The target is a polymerase beta nucleotidyltransferase domain-containing protein from bacteria.

Target sequence: MPEPSSSSASVRFLDRERVLASIQLAAAQAAQCSGVRAIYLFGSFAHGIPTPRSDADILVVIADDADREQARMCCLRAFESVPVPVDLFVWTESEVAGSLSSGRGLPATVLRQAIQLR

Starting minibinder: MSAEDVEEILRSRGLLSKDVRVFRKGDYIIIIRVLRGEPRLNRVLLAGEVFEVPLSPSDAEWLRRAVDALEMYVEEIDLIEMDGKLIIVLTPKQ

Predicted complex (target, then binder):
């Protein structure tokens, strides 16, 4: 038996369903951003066991002629309400196609197990 | 600290059962408890702080007792509810 200590633990609780609901709502808002073609959730919130420290991993696919920085900023605003940190990745349709064709890059790594949110 | 240490702590408090599994994963010890009751929002005191948890009253009481038993042996307790299970991730003290 280990010996108890004089200090107690830090406790954190992840309400996964509430976080997922907020992600779905944010994705619906981000889908209205100019040029956005698809939005995917990947990582531990999609197919693993997230912890209170986990980021929500989001891939946004935009049209090839979209303004990448403007789309990123618009989507970041949509995701501000999500109660965990969000890692937002923005790729064009052509970049995604190239990734899938070559088997290299983020889309090739994650899309088979991602959840399409929009 | 080992998974067997955690099992013995839980057993000594009457908290170990067939619904509870304990194992080590890397630097962490994981407790998985299959939840029995209908979830509803409850308030529970855990390590001196009040949490609102989506657990039945009996599952919330089990959690309160488990945290009470474990809090002085670990640095962090991360709690996740998913798919009808309560997952408790313990970061042991060094």
């Amino acid at each position: 038996m280990p010996e108890p200590s004089s200090s107690s633990a830090s406790v954190r609780f992840l309400d996964r369903e509430r976080v997922l609901a907020s992600i779905q709502l944010a994705a619906a808002q981000a889908a209205q951003c100019s040029g956005v073609r698809a939005i995917y959730l990947f990582g531990s919130f999609a197919h693993g066991i997230p912890t209170p420290r986990s980021d929500a991993d989001i891939l946004v696919v935009i049209a090839d002629d979209a303004d990448r920085e403007q789309a990123r900023m618009c989507c970041l605003r949509a995701f501000e309400s999500v109660p965990v940190p969000v890692d937002l990745f923005v790729w064009t349709e052509s970049e995604v196609a190239g990734s899938l064709s070559s088997g290299r890059g983020l889309p090739a790594t994650v899309l088979r197990q991602a959840i399409q949110l929009r | 600290m080992s998974a067997e240490d955690v099992e013995e702590i839980l057993r000594s408090r009457g908290l170990l059962s067939k619904d509870v599994r304990v194992f080590r994963k890397g630097d962490y010890i994981i407790i998985i408890r299959v939840l029995r009751g209908e979830p509803r929002l409850n308030r529970v005191l855990l390590a001196g702080e009040v949490f609102e948890v989506p657990l039945s009253p009996s599952d919330a009481e089990w959690l309160r007792r488990a945290v009470d038993a474990l809090e002085m042996y670990v640095e962090e307790i991360d709690l996740i509810e998913m798919d009808g299970k309560l997952i408790i991730v313990l970061t042991p003290k060094q």

All structures and binding outcomes here are computational estimates; none has been measured.

What is the effect of M72->S on binding? In the binder's second helix, M72 rests against target S6, S7 and S8 and shares a backbone hydrogen bond with S5.

Prediction: Neutral; binding is about unaltered, and the start remains the running best. Serine keeps no steady contact, and binder E71 leaves target S8, suggesting that this packing contributes little.

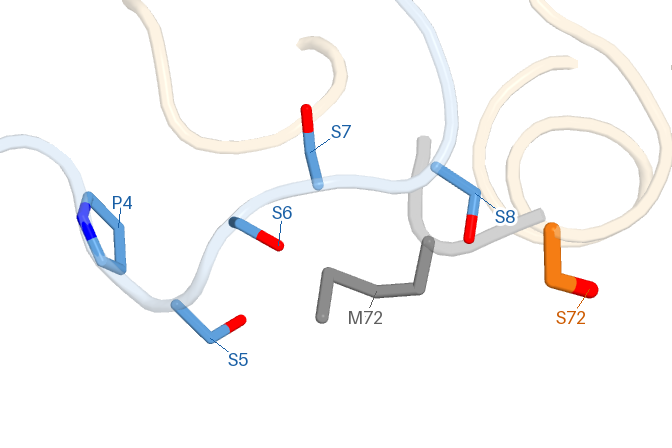
M72->S beside target P4 through S8, with the old side chain gray, the new one orange and target residues blue. In every panel, a dashed line is a polar contact in that particular model; the description keeps to bonds found in a majority of the models.

Is L79->G an upgrade? L79, in the binder's fifth strand, touches target V11 and F13 and forms backbone hydrogen bonds with R12 and L14.

Prediction: No, more of a sidegrade, and it is not kept. Glycine retains both backbone bonds, while binder L63 and L86 now reach target F13, perhaps compensating for the missing side chain.

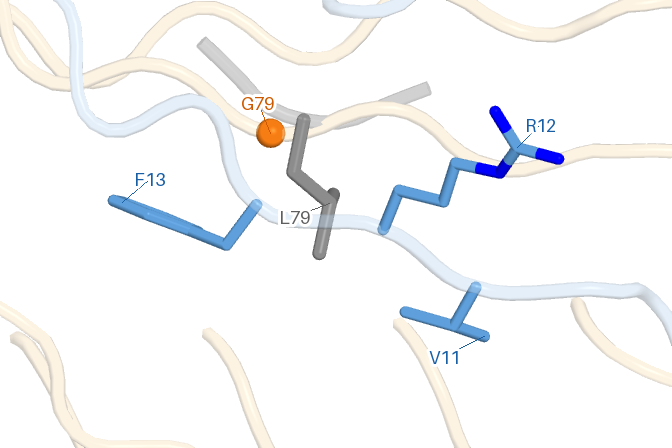
L79->G beside target V11, R12 and F13.

True or false: the E81->D mutant and the running best bind about equally? Binder E81, also in the fifth strand, only grazes target F13, L14, R16 and E17.

Prediction: True, about equally, so the start stays. Aspartate still brushes the first three, and one loosely engaged acid probably serves much like another.

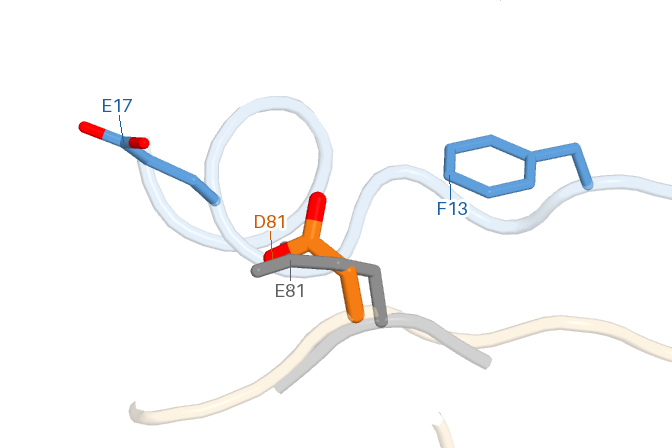
E81->D near target F13 and E17.

How does E81->R, which makes that same loosely engaged side chain positive, alter recognition of the target?

Prediction: Recognition improves, and this mutant becomes the running best. R81 makes backbone hydrogen bonds with target L14 and R16 and lies against D15 in a salt bridge, although binder E71 and M72 lose some contacts. The longer strand pairing may explain the gain, helped by removing an acid near target D15 and E17.

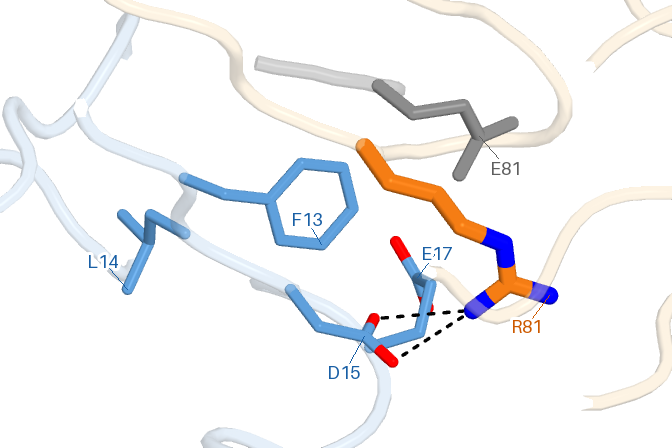
E81->R with target F13, L14, D15 and E17.

How would you characterise L46->F together with M82->D? Binder L46, in the third strand, touches target V11; binder M82, in the fifth, lies against target R16 and I49.

Prediction: Unfavourable; binding suffers, and both changes are dropped. F46 still touches target V11. D82 forms a salt bridge with target R16 but loses I49 and sits near the like-charged E17, which now pairs with binder R81. Lost packing and repulsion may outweigh the new bridges, but neither change is isolated.

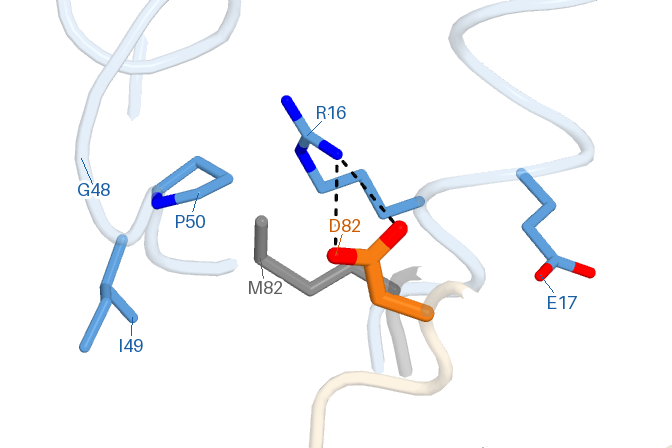
M82->D among target R16, E17, G48, I49 and P50.

Is L79->Q an upgrade? It puts an amide where the binder's leucine meets target V11 and F13.

Prediction: No, a downgrade, so leucine stays. The mutant cannot be placed reliably on the target. Since glycine is tolerated, the likely cost is burying a polar group among nonpolar neighbours.

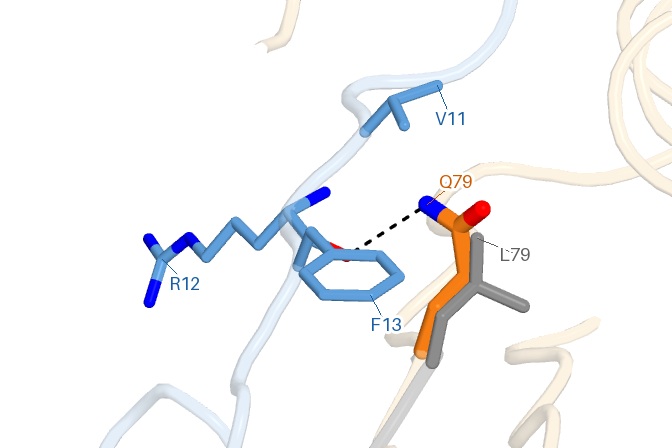
L79->Q beside target V11, R12 and F13.

True or false: a mutant with V74->N and I77->T binds about as well as the running best? Binder V74, in a loop, skims target A9. Binder I77, in the fifth strand, contacts target A9 and V11 and pairs its backbone with S10 and R12.

Prediction: True, and neither change is kept. N74 has no steady contact, while T77 loses the packing but retains both backbone bonds, which may be what matters here.

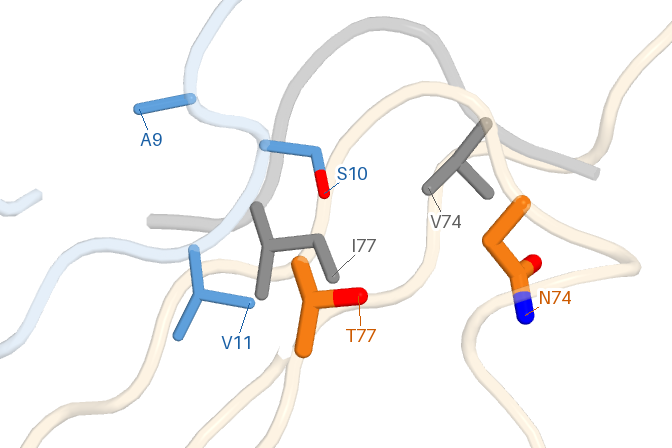
I77->T and V74->N near target A9, S10 and V11.

How does E76->I alter recognition? E76, in the binder's fifth strand, forms a salt bridge with target R12.

Prediction: Recognition worsens, and glutamate stays. No dependable bound arrangement emerges. Isoleucine cannot pair with arginine's charge, so the missing bridge is a plausible cause.

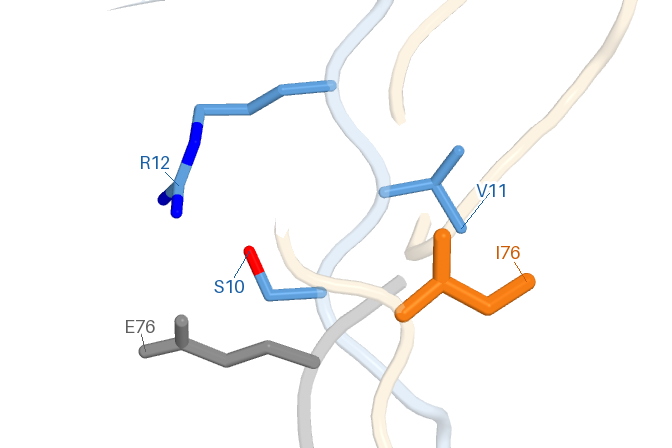
E76->I laid onto the earlier design's pose, beside target S10, V11 and R12.

What do E8->R and V89->L together do to binding? Neither E8, in the binder's first helix, nor V89, in its sixth strand, steadily contacts the target in the running best.

Prediction: Strongly favourable; binding improves greatly, and both changes enter the running best. R8 has no steady contact either, and L89 only brushes target T51. The contacts do not explain this gain, and neither change can be credited alone.

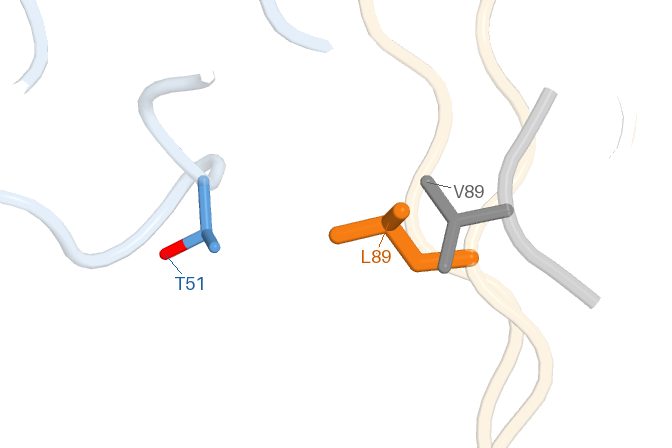
V89->L near target T51.

Is M82->E an upgrade? The binder's methionine still rests against target R16 and I49.

Prediction: No, a large downgrade, and it is discarded. The model finds no convincing placement. An acid probably suits the nonpolar target I49 poorly and may repel nearby E17.

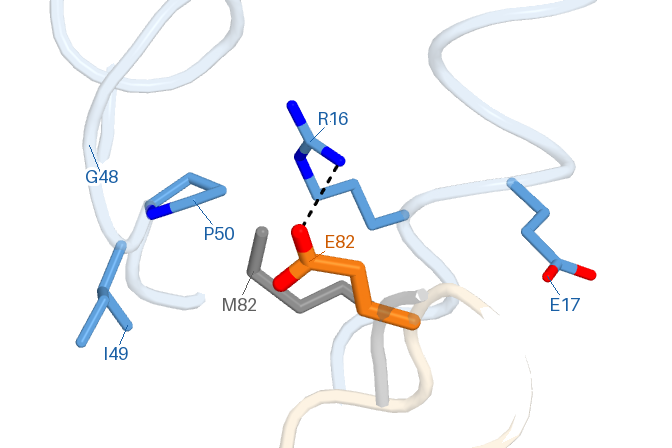
M82->E among target R16, E17, G48, I49 and P50.

True or false: M82->Y, offering target R16 and I49 an aromatic ring in place of methionine, leaves binding about equal?

Prediction: False; the mutant binds far worse, so methionine stays. Again the placement is uncertain. Tyrosine is uncharged, which suggests that shape matters too: a rigid ring may not fit where a slender, flexible chain does.

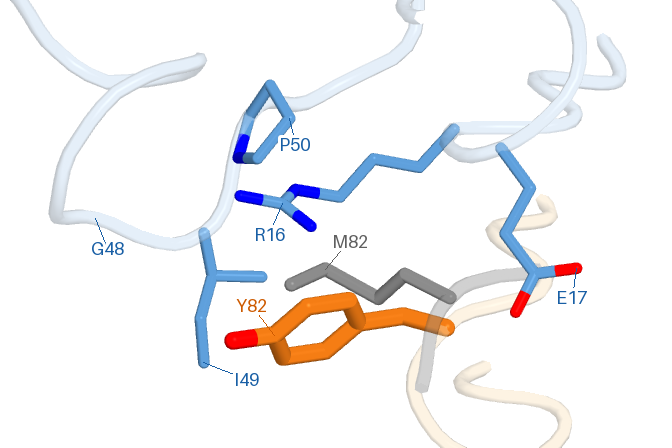
M82->Y among target R16, E17, G48, I49 and P50.

How do P54->G and K93->R alter recognition? P54, in the binder's fourth strand, contacts target F13; K93, in its terminal loop, grazes target S8.

Prediction: Recognition is essentially unchanged, and the pair is set aside. G54 only skims target D15, while binder F51 picks up target F13. R93 touches target S5 and hydrogen-bonds to the S7 backbone. Gains and losses may cancel, or both may be small.

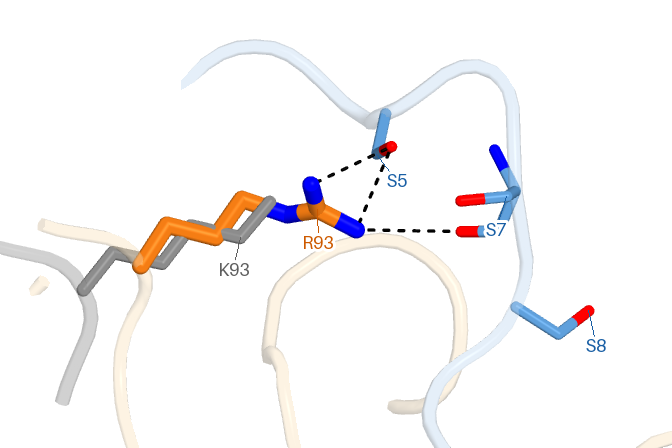
K93->R beside target S5, S7 and S8.

What is the effect of I80->N? I80, in the binder's fifth strand, nestles against target L14 and P52.

Prediction: Strongly unfavourable; binding suffers greatly, and isoleucine stays. Asparagine hydrogen-bonds to the backbone of target P50 but loses the packing. Binder R81 and D83 also lose salt bridges to target D15 and R16, though binder E76 regains one with target R12. A polar bond seems a poor substitute for hydrophobic contact here.

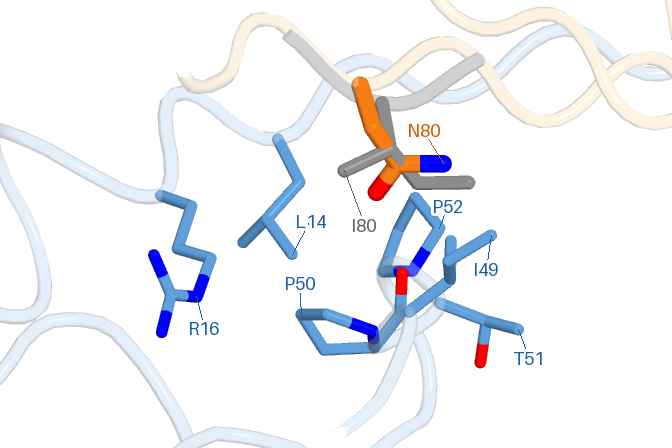
I80->N among target L14, R16 and I49 through P52.

Is I77->W an upgrade? The binder's isoleucine touches target A9 and V11, with backbone bonds to S10 and R12.

Prediction: No, a sidegrade, and it is not adopted. Tryptophan keeps both bonds and the contact with target V11. With threonine also tolerated, this position appears to work mainly through its backbone.

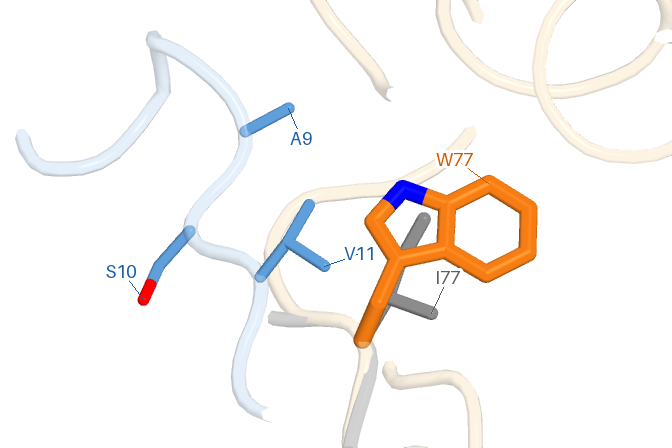
I77->W beside target A9, S10 and V11.

True or false: the R81->M mutant and the running best bind about equally? Binder R81 has a salt bridge with target D15 and backbone bonds with L14 and R16.

Prediction: True, about equally, and arginine stays. Methionine loses the bridge, keeps both backbone bonds and leans on target F13. The bridge thus looks replaceable; what both residues share is strand pairing and the absence of negative charge.

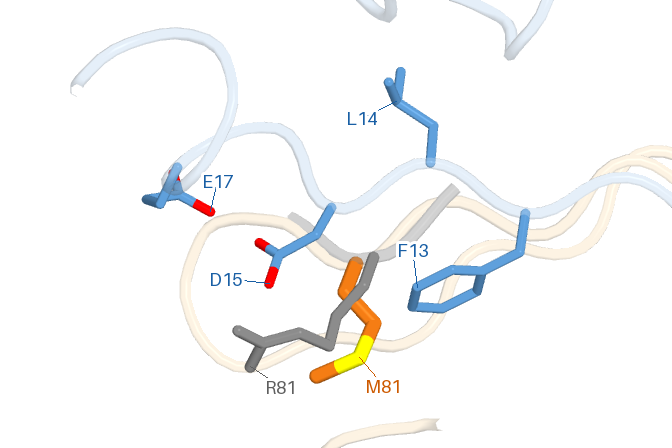
R81->M with target F13, L14, D15 and E17.

How does A47->L alter recognition? A47, in a binder loop, hydrogen-bonds through its backbone to target S7.

Prediction: Recognition is about the same, so alanine stays. L47 settles against target V11 as binder L46 loses that contact, apparently trading one leucine for another.

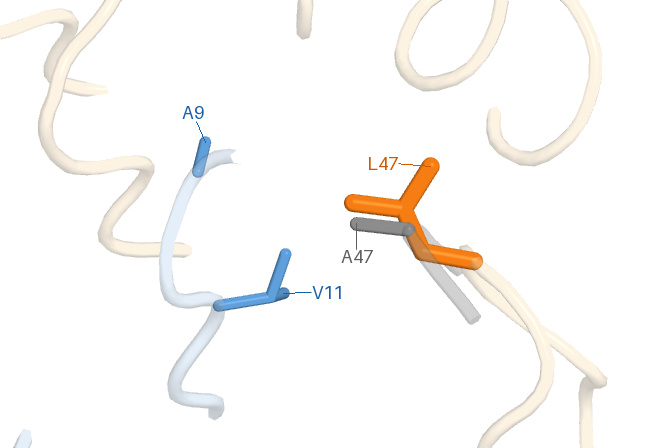
A47->L near target A9 and V11, with the old binder laid onto the new pose.

How would you characterise I80->V, which trims one carbon from the binder side chain touching target L14 and P52?

Prediction: Neutral; binding is about unaltered, and the running best stands. Valine only brushes target L14, P50, T51 and P52. Set beside asparagine, this suggests that nonpolar character matters more than a snug fit.

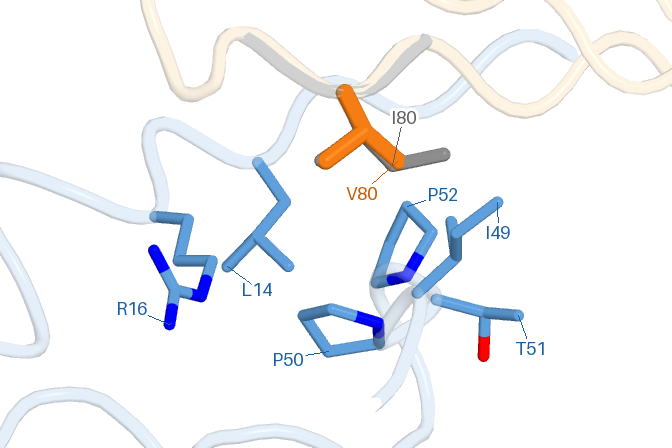
I80->V among target L14, R16 and I49 through P52.

Is V53->W with E75->Y an upgrade? V53, in the binder's fourth strand, touches target F13; E75, in its fifth, shares a backbone bond with target S10.

Prediction: No, a downgrade, and both are dropped. W53 and Y75 preserve those same contacts, which leaves the loss unexplained; either bulky ring could be responsible.

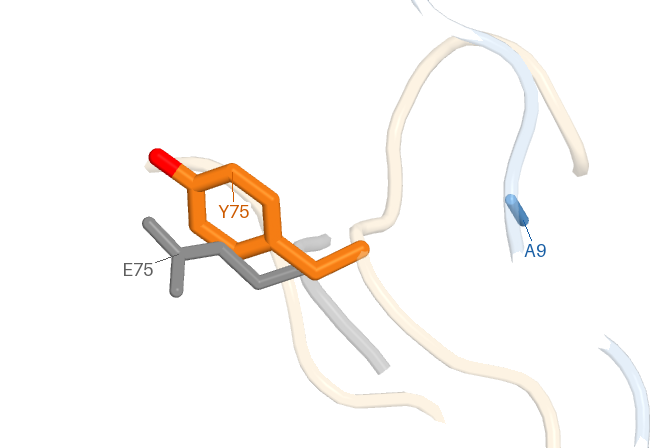
E75->Y near target A9.

True or false: the K93->Y mutant binds about as well as the running best? The lysine, in the binder's terminal loop, makes only glancing contact with target S8.

Prediction: False; the mutant binds better and becomes the running best. Y93 lies against target S5 and hydrogen-bonds to it. Binder E71 gains hydrogen bonds with target S8 and A9, and binder F51 meets target F13. A rigid ring bearing a hydroxyl may steady this serine-rich loop better than flexible lysine or arginine.

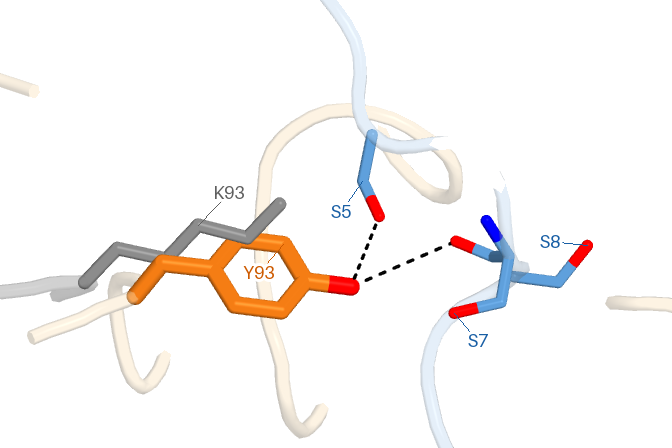
K93->Y beside target S5, S7 and S8.

The overall best carries E8->R, E81->R, V89->L and K93->Y. It is predicted to bind far better than the start, with a confidently modelled interface.

Final sequence: MSAEDVERILRSRGLLSKDVRVFRKGDYIIIIRVLRGEPRLNRVLLAGEVFEVPLSPSDAEWLRRAVDALEMYVEEIDLIRMDGKLIILLTPYQ

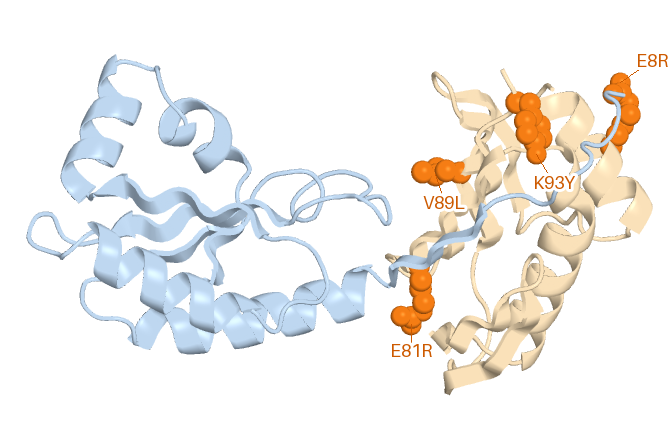
The whole final complex, with the target pale blue, the binder pale orange and side chains that differ from the start as orange spheres.

So what does this target want? The predictions favour a binder strand, positions 75 to 81, whose backbone pairs with the target from S10 to R16. On the binder, they favour glutamate at 76 facing target R12, isoleucine or valine at 80 near target L14 and P52, arginine or methionine at 81, and flexible methionine at 82 against target R16 and I49. They also favour tyrosine at 93 against target S5, and binder R8 and L89 as a pair, for reasons that remain unclear.

Binder positions 47, 72 and 77 appear forgiving. The predictions argue against polar amides at 79 and 80, acids at 81 and 82, tyrosine at 82, isoleucine in place of the acid at 76, and large aromatics introduced together at 53 and 75.